The target is an Hpt domain-containing protein from Arthrobacter.

Target sequence: MQQPILDRAAFSRLVTNLGSFERAASAVSDFTFRLDERILLIEHTVDGSDDHAWRSAVQGLRTAAATAGAGRIAATAAMLLEPGARDAHTARGLIDQLRSDGRVFTLAHSALREELAFASELTSRRRP

Starting nanobody, numbered sequentially: EVQLVESGGGLVQAGGSLRLSCVASGITLGDLPSAWYRQPPGNERDWVATISSKGTSYADSVKGRFTVSRDNAKNTLYLQMNSLEPEDTATYYCWDYLLRIWGQGTLVTVSS

A model of the two together, with the target as the first chain:
Amino acid sequence: MQQPILDRAAFSRLVTNLGSFERAASAVSDFTFRLDERILLIEHTVDGSDDHAWRSAVQGLRTAAATAGAGRIAATAAMLLEPGARDAHTARGLIDQLRSDGRVFTLAHSALREELAFASELTSRRRP
Amino acid sequence: EVQLVESGGGLVQAGGSLRLSCVASGITLGDLPSAWYRQPPGNERDWVATISSKGTSYADSVKGRFTVSRDNAKNTLYLQMNSLEPEDTATYYCWDYLLRIWGQGTLVTVSS
Repeated sequence: MQQPILDRAAFSRLVTNLGSFERAASAVSDFTFRLDERILLIEHTVDGSDDHAWRSAVQGLRTAAATAGAGRIAATAAMLLEPGARDAHTARGLIDQLRSDGRVFTLAHSALREELAFASELTSRRRP
Repeated sequence: EVQLVESGGGLVQAGGSLRLSCVASGITLGDLPSAWYRQPPGNERDWVATISSKGTSYADSVKGRFTVSRDNAKNTLYLQMNSLEPEDTATYYCWDYLLRIWGQGTLVTVSS
């Protein structure tokens, strides 16, 4: 069962925790801005000898993605933490998925922002 | 669990008033857009009113009679309905644009 690219409930909780939509949207922007950096760190550490550094990098991504509402990215990060996932072929496949989903999530969040901005206009809306 | 629960509906005579409530749980309404819709018997859901950070807006048929408001401390959306007419008879629903969910609805019947 595949997690959504953008978890609206998770984003709603972020709005609650930060006190406003604008603060939550800013936090998501920070997440997307740093996503490539996080993925590169996972790639760098997967080939290294420090299992703790690798697991820490993946857990950091998982937590940041879950907080930002990037549900599919968080799920893929969870798969990287499973026994045997550090295998070079398995890890590369999941890392490729992270990159692809990162691009899709960025677009999905932009679409959500546009939807909410449109709903906030003072013109009448007749269909949800 | 996330849900919206409408209440305050009932039977009222034309010219009367009712106040509907929609309590949100598991989500924060905050400054996000929220709306009231209504479904008259045998018809589609019609937009009634929206509240957002930019203010409020109303369908022409209810403008001047209905007021949408929000109490963020109680995480509750309100619809004050005055000068009710038989044409206002409907099940009233609240709608959350972020989660794209409806409440269960509350029935308002306006008798002549």

All structures and binding effects here come from prediction, not laboratory measurement.

## Step 1: Positions 52, 58 and 98

Q: Does S52H+Y58R+L98S in the binder favour or disfavour binding?

A: It strongly disfavours predicted binding, leaving no reliable pose. In the starting design, S52 in CDR2 hydrogen-bonds to the backbone of target S120, while L98 in CDR3 rests against target F11, S12 and L112. Binder Y58 has no lasting contact. Serine plausibly cannot cover leucine's hydrophobic patch, though the replacements share the blame. The starting design remains the incumbent, our best so far.

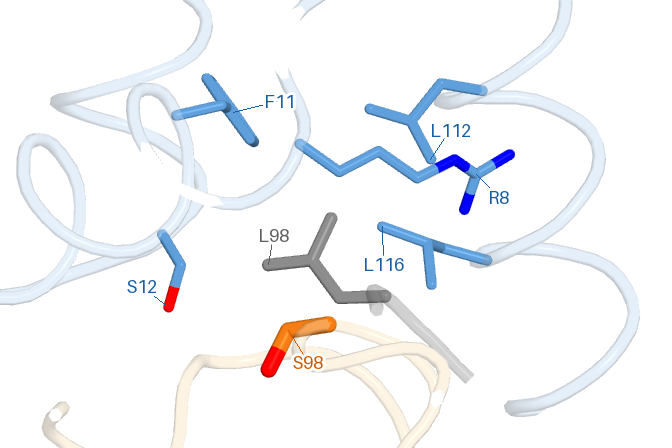
L98S laid onto the earlier pose near target F11 and L112, with the old side chain gray, the new orange and target residues blue. Dashes in these pictures mark polar contacts in a single prediction; the text counts only contacts that most of the models share.

## Step 2: Position 50

Q: Does T50Q disrupt association with the target?

A: No, the model has it promoting association, and it becomes the incumbent. Threonine in CDR2 only grazes target A119, whereas the longer glutamine hydrogen-bonds to its backbone. Binder Y37 and S57 gain backbone hydrogen bonds to target R127 and T123 respectively, suggesting that the target's C-terminal loop settles against the binder.

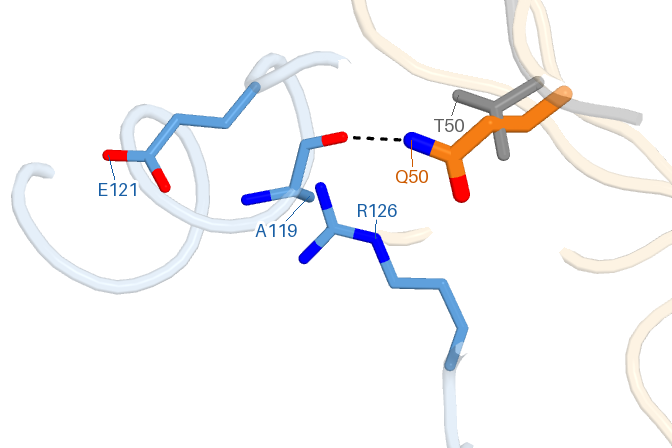
T50Q with target A119, E121 and R126.

## Step 3: Positions 34 and 53

Q: Does binding rise after S34Q+S53N?

A: Yes, predicted binding rises, and both replacements are kept. Position 34 in CDR1 has no persistent contact either way, and N53 in CDR2 merely brushes target S120. The contacts do not explain this gain.

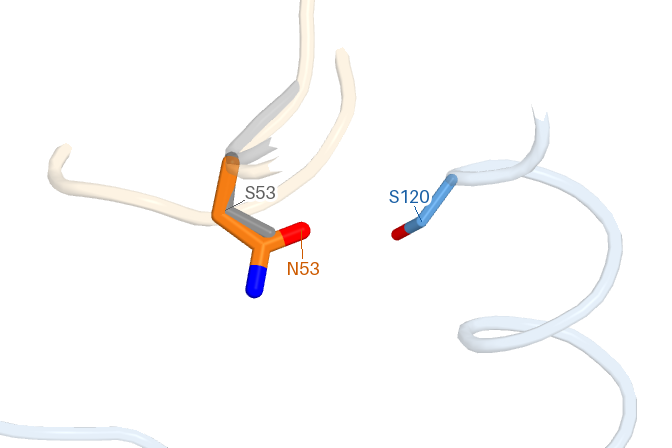
S53N with target S120.

## Step 4: Positions 50 and 57

Q: Which binds more strongly, Q50T+S57K or the incumbent?

A: The incumbent, by prediction. Threonine gives up the hydrogen bond to target A119. Lysine trades serine's bond to target T123 for backbone bonds to target A119 and E121, and framework W47 loses target T123 and R125. New hydrogen bonds need not repay those they displace.

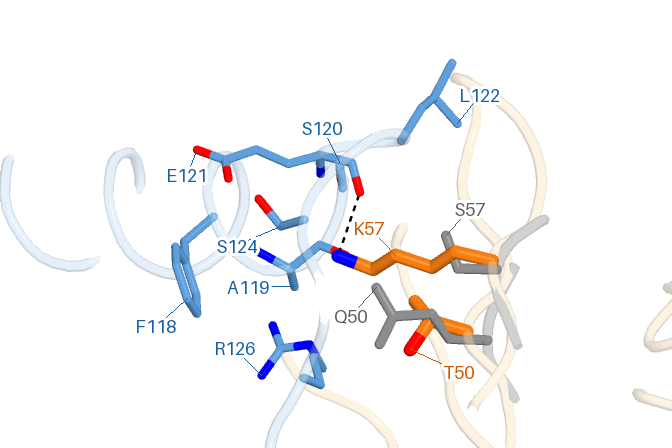
S57K and Q50T with target A119, E121 and R126.

## Step 5: Positions 33 and 50

Q: Is P33K+Q50H favourable or unfavourable for binding?

A: It is computed to be highly unfavourable and is dropped. P33 in CDR1 lies against target L116 and A119. Lysine instead bonds to the backbone of target E115 and F118, while histidine loses glutamine's bond to target A119. The binder shifts, and framework Y37 and W47 shed loop contacts. This nonpolar spot may suit compact proline better than a long, charged chain.

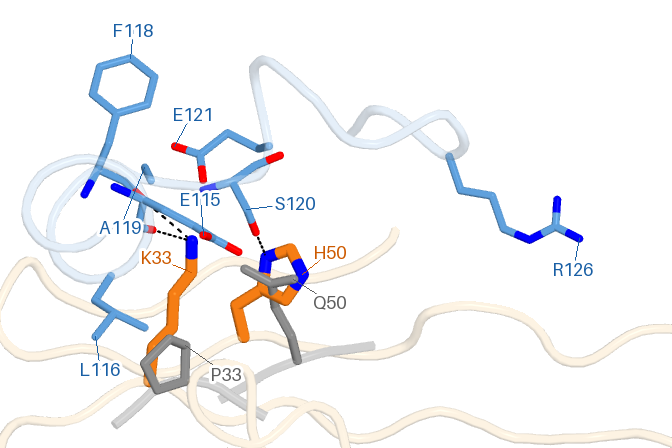
P33K and Q50H with target E115, L116, F118 and A119.

## Step 6: Positions 30, 58 and 97

Q: Does G30N+Y58D+Y97N disturb association?

A: No, predicted association is essentially unaffected, so the incumbent stays. Binder N30 picks up target V15, and position 58 remains peripheral. In CDR3, N97 keeps tyrosine's contact with target A119 but loses its backbone bond to target R8, while binder Q50 gains one to target E121. Gains and losses may cancel.

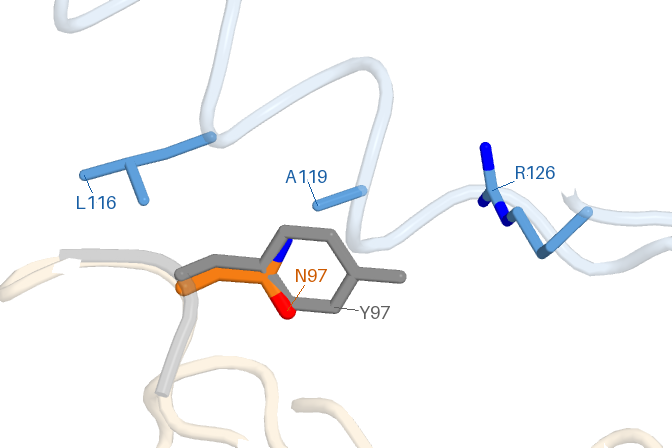
Y97N with target L116, A119 and R126.

## Step 7: Positions 34, 53 and 57

Q: Does Q34H+N53G+S57D raise binding?

A: No, modelled binding falls, and the variant is discarded. Position 34 still makes no regular contact, and glycine gives up a faint touch on target S120. Aspartate bonds to target T123, but no longer through the backbone as serine does. Binder W47 loses target T123 and S124, so the loop may sit less snugly.

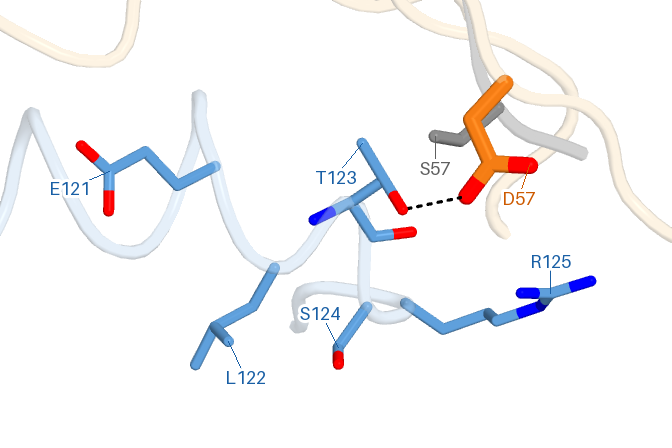
S57D with target T123 and S124.

## Step 8: Positions 28 and 57

Q: How does T28Y+S57T rank against the incumbent?

A: They look equivalent in the prediction, and the incumbent stands. In CDR1, tyrosine exchanges threonine's hydrogen bond to target T16 for packing on target V15, T16 and G19, plus a backbone bond to the last. Binder T57 touches target L122 but loses the bond to target T123. The ring's broader contact may offset that loss.

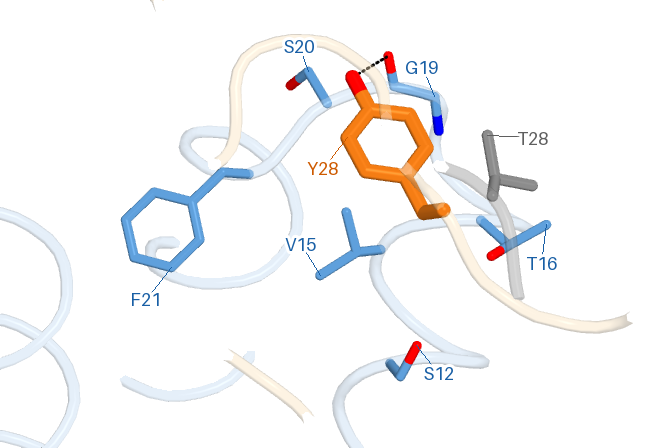
T28Y with target V15, T16 and G19.

## Step 9: Positions 27, 31 and 97

Q: Does I27L+D31G+Y97N help or hinder binding?

A: It helps predicted binding, and all three enter the incumbent. In CDR1, L27 skims target S12 and T16, and G31 gives up aspartate's light touch on target F21. Y97N again loses the bond to target R8 as binder Q50 gains target E121. That exchange brings no net gain in step 6, so the accompanying replacements probably matter, perhaps by changing CDR1's shape.

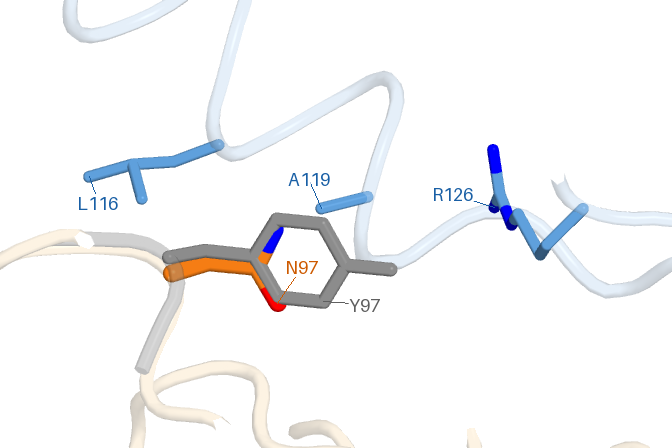
Y97N with target L116, A119 and R126.

## Step 10: Position 28

Q: Is association disrupted by T28F?

A: Yes, severely in the model, which finds no dependable pose, so T28 stays. Phenylalanine cannot supply threonine's side-chain hydrogen bond to target T16. Bulk alone is a poor explanation, since tyrosine is tolerated in step 8. A hydroxyl may matter, although that variant also differs elsewhere.

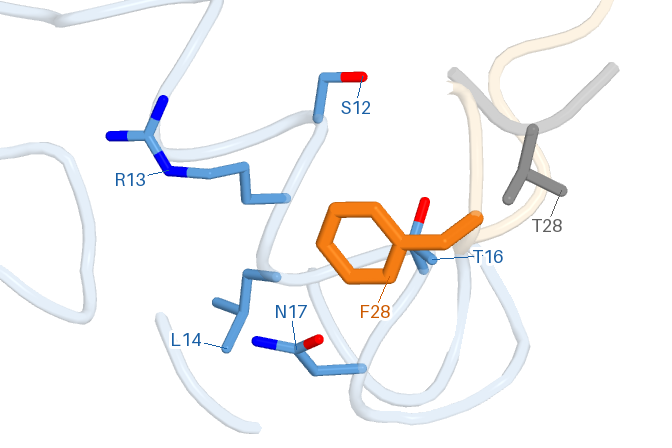
T28F laid onto the earlier pose near target S12 and T16.

## Step 11: Positions 52 and 100

Q: Does binding increase with S52I+R100Q?

A: No, predicted binding falls sharply, and neither is kept. Isoleucine lacks the hydroxyl that suits the backbone of target S120. Glutamine in CDR3 removes the positive charge beside target R8, but also the salt bridge to target E115. The binder moves and loses loop contacts, suggesting that any relief from repulsion is outweighed.

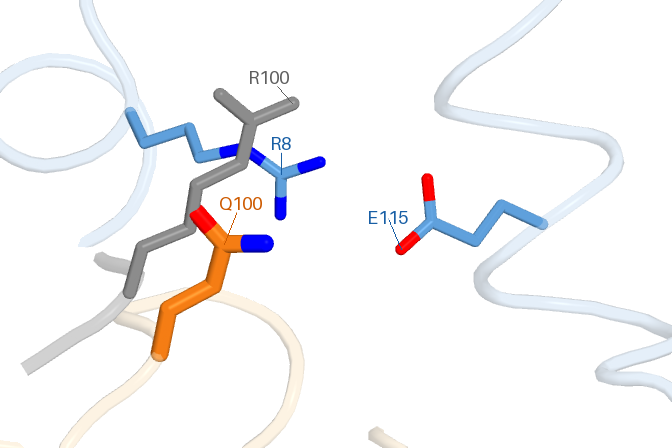
R100Q with target R8 and E115.

## Step 12: Position 98

Q: Which is the stronger binder, L98F or the incumbent?

A: The incumbent is predicted to be far stronger, and the variant has no convincing pose. Leucine nestles among target F11, S12, L112 and L116, with a backbone hydrogen bond to target R8. Phenylalanine is also hydrophobic, so its larger, flat ring probably fails on shape.

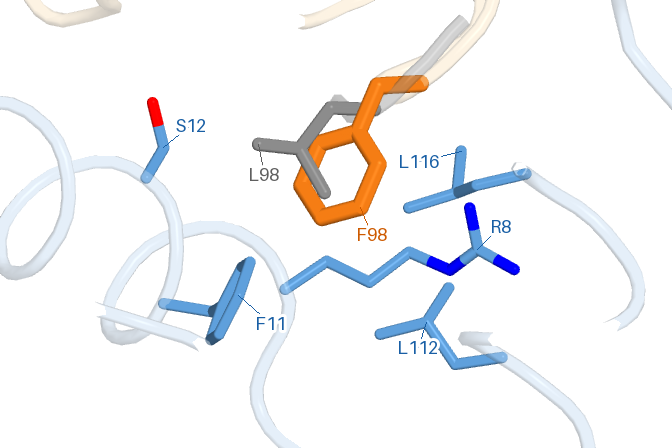
L98F with target F11, L112 and L116.

## Step 13: Positions 54 and 57

Q: Does K54Q+S57L work for or against binding?

A: Against, in the prediction, so it is set aside. In CDR2, glutamine loses lysine's packing on target S120. Leucine takes up that contact but abandons target L122 and T123, including serine's hydrogen bond. The pose shifts and binder Y37 and W47 lose loop contacts, consistent with a small polar residue suiting position 57.

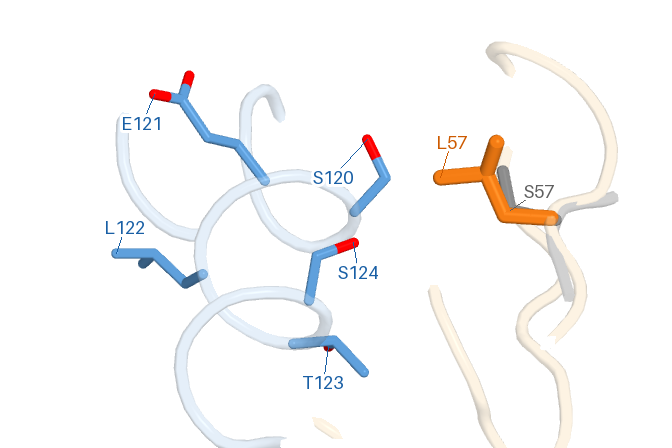
S57L with target S120, L122 and T123.

## Step 14: Position 98

Q: Does L98Y disrupt association?

A: Yes, predicted association suffers greatly, no trustworthy pose emerges, and leucine stays. Tyrosine brings a ring and a hydroxyl to the patch around target F11, L112 and L116. Together with phenylalanine and, less conclusively, serine, this suggests a site closely fitted to leucine.

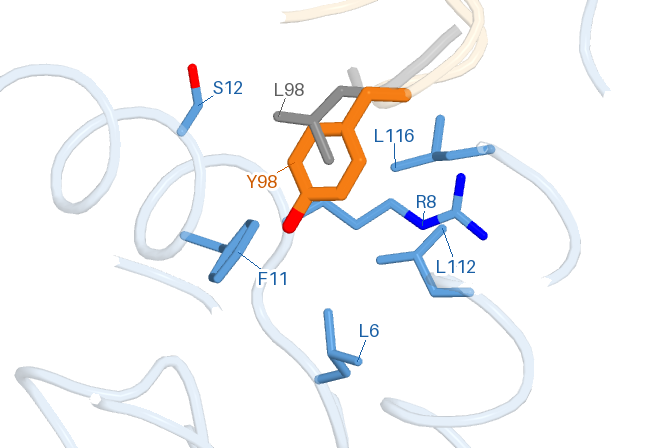
L98Y with target F11, L112 and L116.

## Step 15: Positions 50, 97 and 100

Q: Does binding climb after Q50T+N97V+R100K?

A: No, computed binding drops steeply, and the incumbent holds. Valine adds contact with target L116, and lysine preserves the salt bridge to target E115. Threonine, however, forfeits glutamine's hydrogen bonds, which now reach target A119, E121 and R126, and binder Y37 and W47 lose loop contacts. Given step 2, Q50T is the likeliest cause.

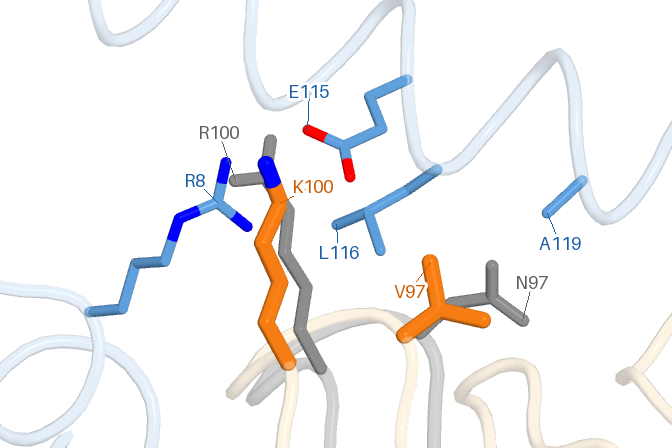
N97V and R100K with target R8, E115, L116 and A119.

## Step 16: Positions 52, 99 and 100

Q: Which binds better, S52P+L99I+R100L or the incumbent?

A: The incumbent, by a wide predicted margin, as the variant finds no credible pose. Proline lacks serine's hydroxyl for target S120, and leucine cannot pair with target E115. Isoleucine alters the shape that L99 presents to target R8, A9 and S12. Any of these could contribute.

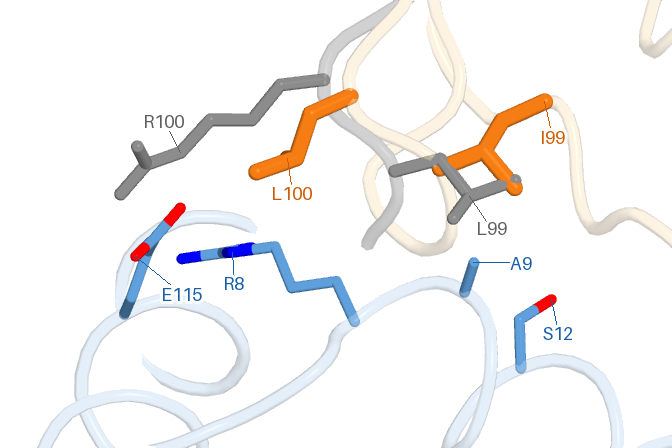
R100L and L99I laid onto the earlier pose near target R8, A9, S12 and E115.

## The resulting design

The best design carries I27L+D31G+S34Q+T50Q+S53N+Y97N. It is predicted to bind far better than the start, with a confidently modelled interface.

Final sequence: EVQLVESGGGLVQAGGSLRLSCVASGLTLGGLPQAWYRQPPGNERDWVAQISNKGTSYADSVKGRFTVSRDNAKNTLYLQMNSLEPEDTATYYCWDNLLRIWGQGTLVTVSS

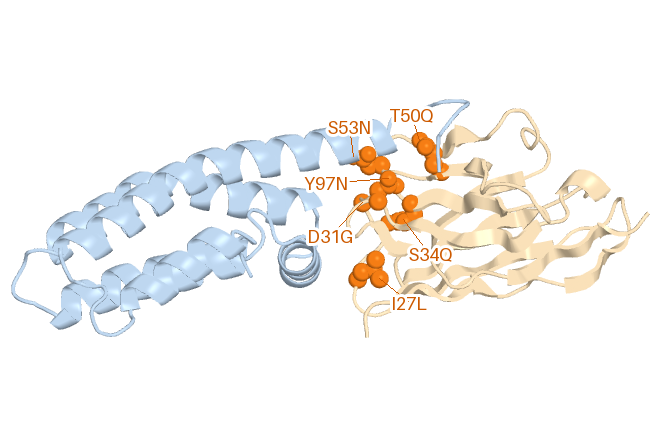
The final complex, with the target pale blue, the binder pale orange and changed side chains as orange spheres.

## What this target wants

Against the target's helices, the predictions favour leucine at binder position 98, beside L99, and a hydrogen-bonding residue such as threonine at 28. Nonpolar L32 and P33 cover target F21, L116 and A119, while a positive charge at binder position 100 pairs with target E115.

Along the last helix's end and the following loop, they favour polar side chains that reach the target's backbone: glutamine at 50, the only gain isolated by a single replacement, and serines at 52 and 57. Framework Y37 and W47 supply aromatic packing.

They disfavour rings at 98, phenylalanine at 28 and threonine at 50. On evidence from combined replacements only, they also disfavour lysine at 33, losing serine at 52, charged or bulky residues at 57, and neutralising position 100.